# Side-chain changes in an antibody Fv against a gammaproteobacterial regulatory protein

The target is a regulatory protein from Gammaproteobacteria, or possibly one domain of it.

Target sequence: MTLSNLLDLVGVPKVASLCGISQRAVYKWRKSNSLPRTEYTDETNYSVVLSEALNGEYSADFIKEIGKPIKN

Starting antibody Fv: VH: QVQLVQSGAEVKKPGASVKVSCKASGYTFTKYYMHWVRQAPGQGLEWMGTIDPKNDMPNYAQKFQGRVSMTRDTSTSTVYMELSSLRYEDTAVYYCARDLESLYGSSPYDIVLAIGYWGQGTLVTVSS VL: QSVLTQPASVSGSPGQSITISCTGTSSDVGDLEFVSWYQQHPGKAPKLMIYEVSKRPSGVSSRFSGSKSGNTASLTISGLQAEDEADYYCFSSTDNDEDVFGGGTKLTVL

The site is largely helical and rich in positive charge. Helices supply Q23, R24, A25, Y27, K28, R30, K31, S32, R37 and T38, and loops supply I21, S22 and P36. Numbering is sequential along each chain. Antibody residues are labelled heavy or light, and unlabelled residues belong to the target.

All structures and binding outcomes here come from prediction, not measurement. Each candidate is built on and compared with the incumbent, the best design so far.

## Heavy H to D at position 35 and A to M at 114, light S to Q at 93

Heavy H35 and heavy A114, in CDR-H1 and CDR-H3, only graze R24. Light S93, in CDR-L3, lies against K28 and hydrogen-bonds to it.

The candidate comes out far behind in the prediction. It has no reliable placement on the target, so its contacts cannot be read. Crowding near R24 and K28 by two longer side chains is one possible cause.

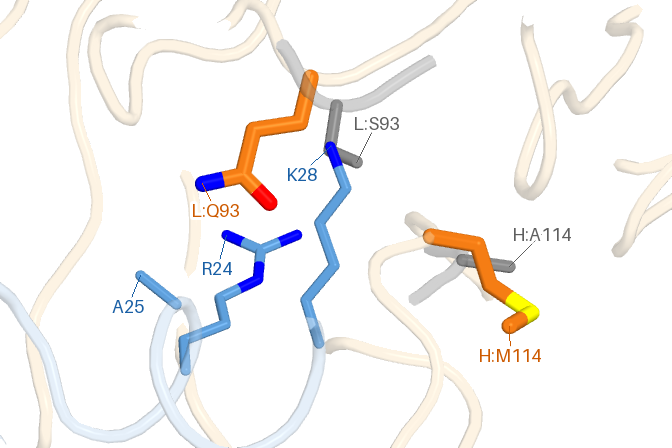
Light S to Q at position 93 and heavy A to M at 114 near R24, A25 and K28, with old side chains gray, new ones orange and target residues blue. Throughout, dashed lines are the polar contacts of just the one model drawn; only those that persist from model to model count as bonds in the text.

## Heavy H to W at position 35 and I to R at 111

Tryptophan replaces heavy H35 at the edge of R24. Arginine replaces heavy I111, a CDR-H3 residue that rests on Y27 and forms a backbone hydrogen bond to K31.

In the prediction this pair falls far behind, and the complex is too uncertain to interpret. Arginine brings positive charge to an already basic surface, and tryptophan may be too bulky. Either could be responsible.

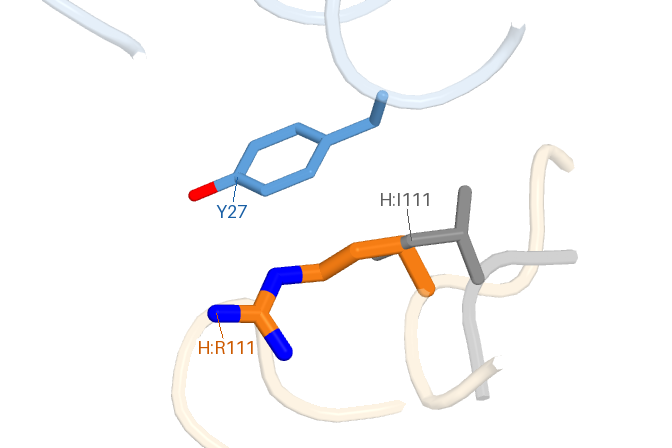
Heavy I to R at position 111, with Y27.

## Heavy L to Q at position 103, light S to W at 27 and F to Y at 34

Heavy L103, in CDR-H3, covers Q23, R24 and Y27. In CDR-L1, light S27 hydrogen-bonds to R37 and light F34 lies against K28 and K31.

This candidate comes out behind in the prediction. Heavy Q103 only brushes R24 and Y27. Light W27 leans on R37 and K71 without the hydrogen bond, while light Y34 keeps K31 and bonds to the K28 backbone. The K28 salt bridge passes from light D95 to light D97 and light D99, and light D97 loses the S22 backbone. Weaker nonpolar packing at heavy 103 plausibly contributes.

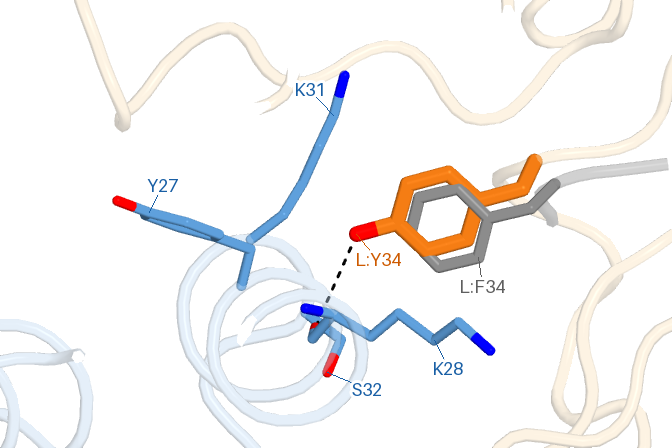
Light F to Y at position 34, with Y27, K28, K31 and S32.

## Heavy Y to I at position 109 and L to I at 113, light D to S at 99

In CDR-H3, heavy Y109 touches and hydrogen-bonds to R30, and heavy L113 spans R24 and K28. Light D99, in CDR-L3, forms a salt bridge with R24.

The prediction puts the candidate far behind. Heavy I109 and light S99 make no lasting contact, and heavy I113 reaches only K28. R24 thus loses both a charge partner and nonpolar cover, a likely source of the drop.

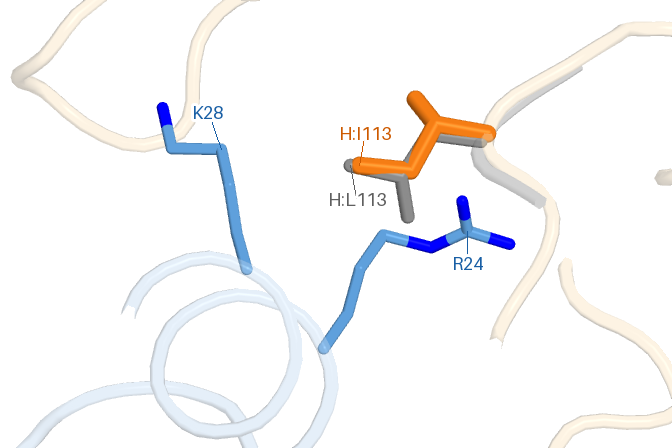
Heavy L to I at position 113, with R24 and K28.

## Light F to M at position 34 and D to E at 95

Light F34 contacts K28 and K31. Light D95, in CDR-L3, pairs with the charge of K28, touches P36 and hydrogen-bonds to the R37 backbone.

The result is behind the incumbent in the prediction. Light M34 keeps only K31. The longer light E95 retains P36 and the backbone bond but turns its charge to R37, while light D97 and light D99 take up K28. Light T94 loses its backbone bond to K28, and heavy P108 leaves Y27. The rearranged salt bridges apparently do not repay these losses.

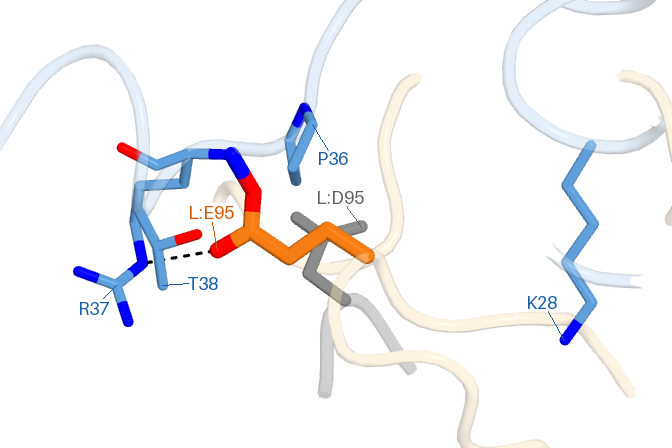
Light D to E at position 95, with K28, P36, R37 and T38.

## Heavy P to G at position 108 and Y to P at 109

These CDR-H3 neighbours both touch R30. Heavy P108 also meets Y27, and heavy Y109 provides a hydrogen bond to R30.

The candidate comes out about level in the prediction, and the starting design stays the incumbent. Heavy G108 only skims R30 and K31, while heavy P109 makes a backbone hydrogen bond to K31. Either the old contacts matter little or the new bond offsets them.

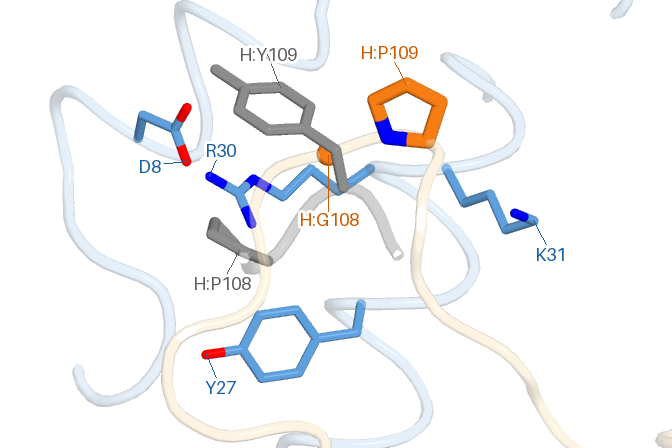
Heavy P to G at position 108 and Y to P at 109, with D8, Y27, R30 and K31.

## Heavy L to F at positions 103 and 113, light D to E at 99

Heavy L103 lies over Q23, R24 and Y27, and heavy L113 over R24 and K28. Light D99 pairs with R24 alone.

This candidate comes out ahead in the prediction and becomes the incumbent, with all three changes carried forward. Heavy F103 keeps the same partners, heavy F113 adds Y27 and K31, and light E99 bridges both R24 and K28. Light D95 moves its salt bridge from K28 to R37 and gives up the R37 backbone, and light T94 loses its bond to K28.

Broad rings probably suit Y27 and the long aliphatic stems of arginine and lysine, while glutamate's extra carbon lets one acid reach two bases. The individual contributions are not separated.

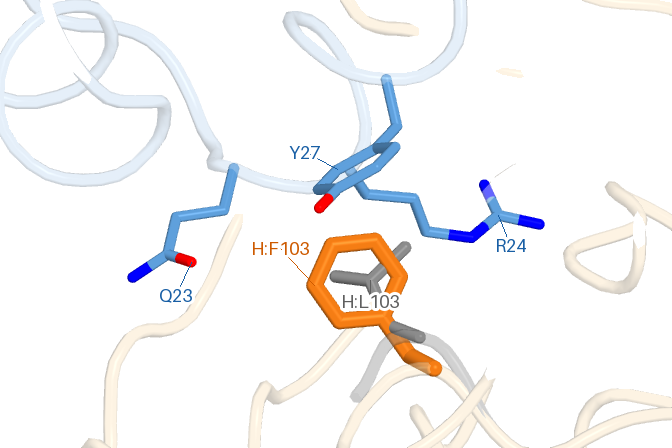
Heavy L to F at position 103, with Q23, R24 and Y27.

## Light F to L at position 34 and E to I at 52

Light F34 sits against K28 and K31, and light E52, in CDR-L2, forms a salt bridge with K31.

Predicted binding comes out far behind, with no trustworthy arrangement of the complex. Removing an aromatic surface and a counter-charge together may leave K31 poorly accommodated.

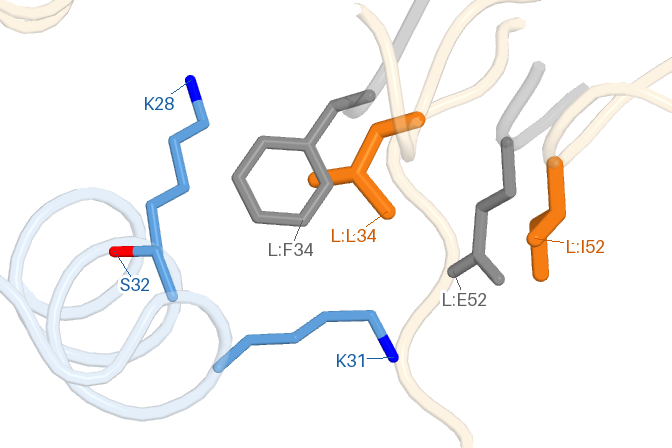
Light F to L at position 34 and E to I at 52, with K28, K31 and S32.

## Heavy F to V at position 113, light D to L at 95

Heavy F113 contacts R24, Y27, K28 and K31. Light D95 now rests on P36 and R37 and forms a salt bridge with the latter.

The prediction places this pair behind. Heavy V113 reaches only R24 and K28. Light L95 meets K28, W29, S34 and P36 and makes a backbone bond to W29. Light T94 regains K28, but light S93 no longer lies against it and light E33 leaves S32. The new contacts seem not to replace the ring and the salt bridge.

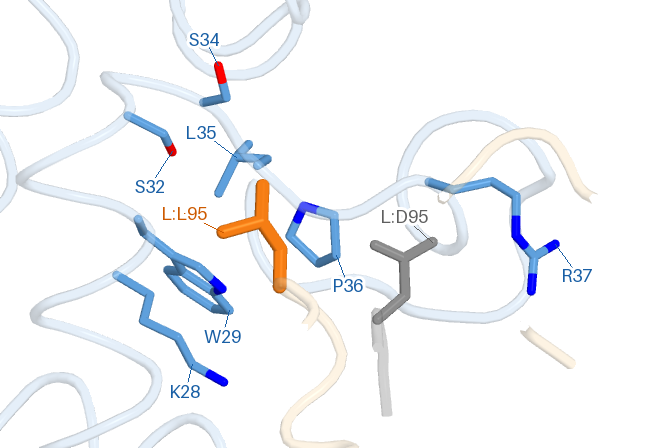
Light D to L at position 95, with K28, W29, S32, S34, L35, P36 and R37.

## Heavy H to E at position 35, light E to Q at 99

Heavy H35 has only a marginal contact with R24, while light E99 forms salt bridges with R24 and K28.

The candidate ends up far behind in the prediction. Heavy E35 gains a salt bridge with R24, and neutral light Q99 keeps just a hydrogen bond to K28. An acid at heavy 35 appears to be no substitute for one serving both bases, though replacing the histidine may carry its own cost.

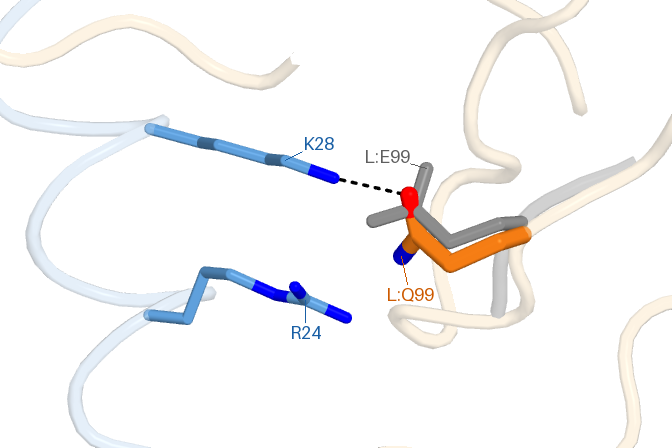
Light E to Q at position 99, with R24 and K28.

## Heavy Y to W at position 109, light E to P at 98

In the incumbent, heavy Y109 merely brushes K31. Light E98, in CDR-L3, has no persistent target contact.

These changes come out far behind in the prediction. The new residues engage the target no differently, and light S27 stops lying against R37, which hardly explains so large a loss. Proline might distort the loop carrying light D95 and light E99.

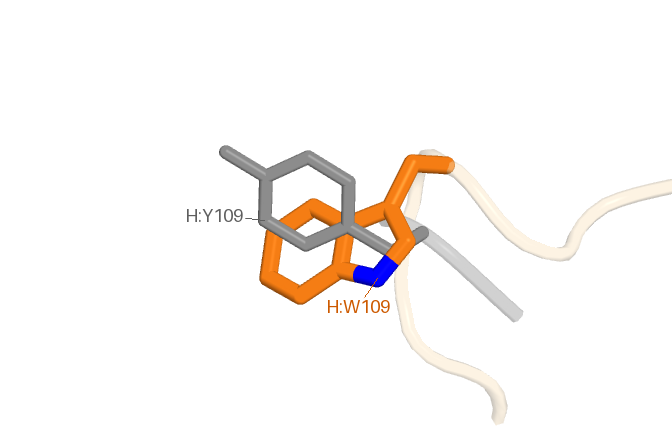
Heavy Y to W at position 109, with no target residue close enough to draw.

## Heavy E to T at position 101 and Y to S at 109

Both positions lie in CDR-H3. Heavy E101 makes no consistent contact with the target, and heavy Y109 only grazes K31.

The pair comes out ahead in the prediction, and both changes pass into the new incumbent. Heavy T101 remains out of contact and heavy S109 still grazes K31, so contacts do not explain the gain. An effect on loop shape is possible.

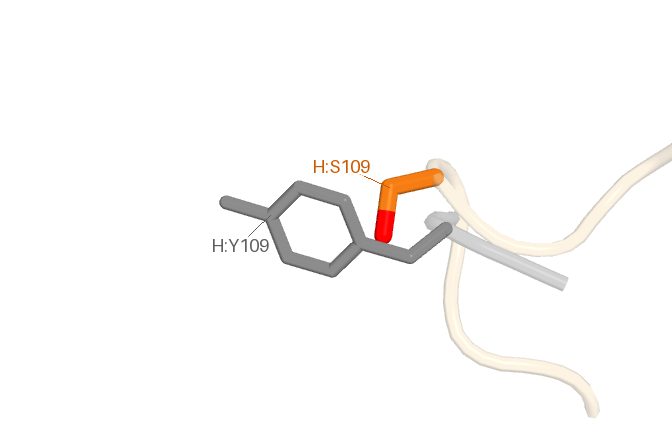
Heavy Y to S at position 109, with no target residue near enough to show.

## Light D to T at position 95 and E to M at 99

Light D95 touches P36 and pairs with R37, and light E99 pairs with R24 and K28.

In the prediction the candidate lands far behind. Neither new residue holds a contact, and the antibody shifts on the target. Heavy P108 loses R30, heavy F113 loses K31, and light S27 loses a backbone bond with R37. The two acids together probably anchor the binding orientation.

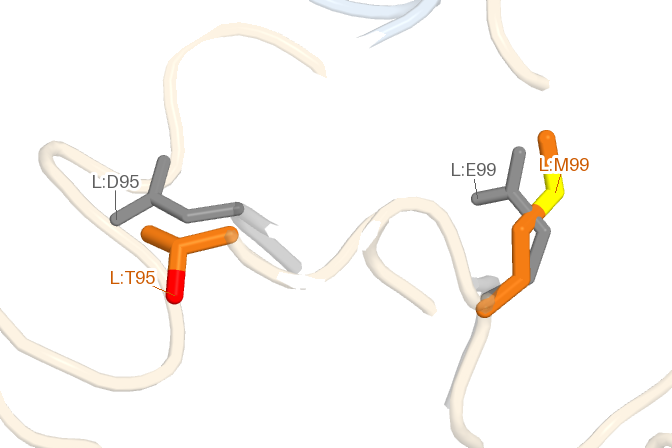
Light D to T at position 95 and E to M at 99, with the old binder laid onto the new pose and no target residue close enough to draw.

## Heavy P to K at position 58 and F to L at 113, light E to D at 99

Heavy P58, in CDR-H2, has no stable target contact. Heavy F113 covers R24, Y27, K28 and K31, and light E99 bridges R24 and K28.

This combination comes out far behind in the prediction. Heavy K58 stays out of contact, heavy L113 loses Y27 and K31, and light D99 loses K28. Heavy Y33 gains a bond to the R24 backbone, but heavy F103 leaves R24, heavy P108 leaves R30, and light S27 loses a backbone bond with R37. Shorter reach at heavy 113 and light 99 is a likely cause.

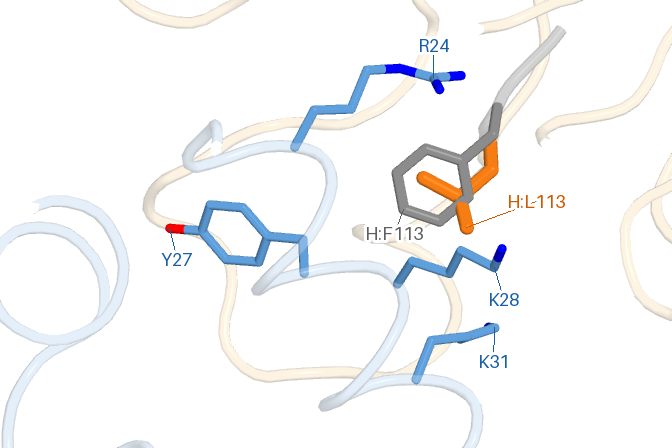
Heavy F to L at position 113, with R24, Y27, K28 and K31.

## Heavy F to L at position 113, light E to D at 99

The same two reversions are made with heavy P58 intact. They replace the ring spanning R24, Y27, K28 and K31 and the glutamate shared by R24 and K28.

Again the prediction leaves the candidate far behind. Heavy L113 touches only R24 and K28, light D99 pairs only with R24, and heavy P108 loses Y27. New contacts from light F34 to S32 and light D95 to K28 do not compensate. A large loss therefore occurs without heavy K58, which supports the value of heavy F113 and light E99 as a pair.

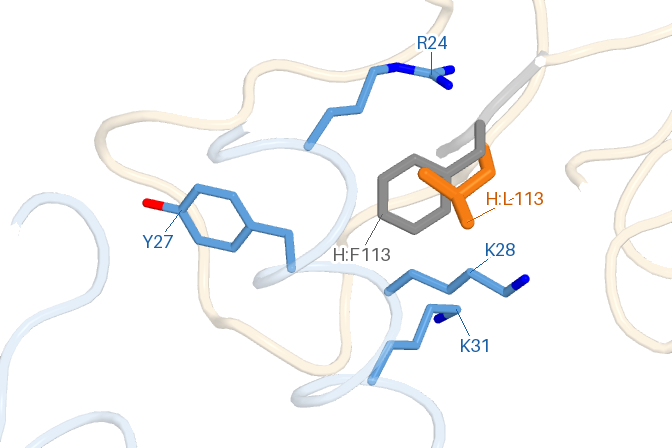
Heavy F to L at position 113, shown beside R24, Y27, K28 and K31.

## The resulting design

The best design carries heavy T101, F103, S109 and F113 together with light E99. It comes out far ahead of the start in the prediction, with a confidently modelled interface.

Final sequences: VH: QVQLVQSGAEVKKPGASVKVSCKASGYTFTKYYMHWVRQAPGQGLEWMGTIDPKNDMPNYAQKFQGRVSMTRDTSTSTVYMELSSLRYEDTAVYYCARDLTSFYGSSPSDIVFAIGYWGQGTLVTVSS VL: QSVLTQPASVSGSPGQSITISCTGTSSDVGDLEFVSWYQQHPGKAPKLMIYEVSKRPSGVSSRFSGSKSGNTASLTISGLQAEDEADYYCFSSTDNDEEVFGGGTKLTVL

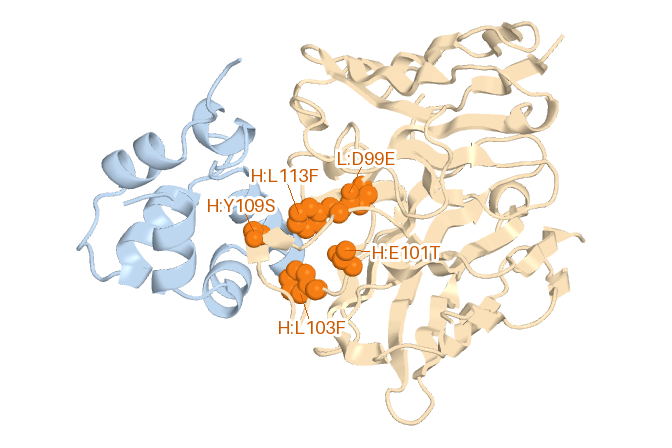
The whole final complex, with the target pale blue, the binder pale orange and side chains that differ from the start as orange spheres.

## What the target wants from a binder

The predictions favor acids placed to meet the site's basic residues. Light E99 serves R24 and K28, heavy D99 adds to R24, light E52 meets K31, and light D28 and light D95 pair with R37. Small polar groups supply hydrogen bonds from light S27 to R37, light S93 to K28 and light D97 to S22.

They also favor broad nonpolar cover along the helix from Q23 to K31. Heavy F103, heavy F113 and light F34 provide rings, supported by heavy Y33 on R24 and heavy I111 on Y27. Heavy 109 needs no large side chain.

The predictions argue against neutralizing the light-chain acids at 52, 95 and 99, shrinking heavy F113, and replacing light F34 or heavy H35. Arginine at heavy 111 and proline at light 98 also warrant caution. Each of these changes appears only alongside others, so the evidence is firmer for the combinations than for any single position.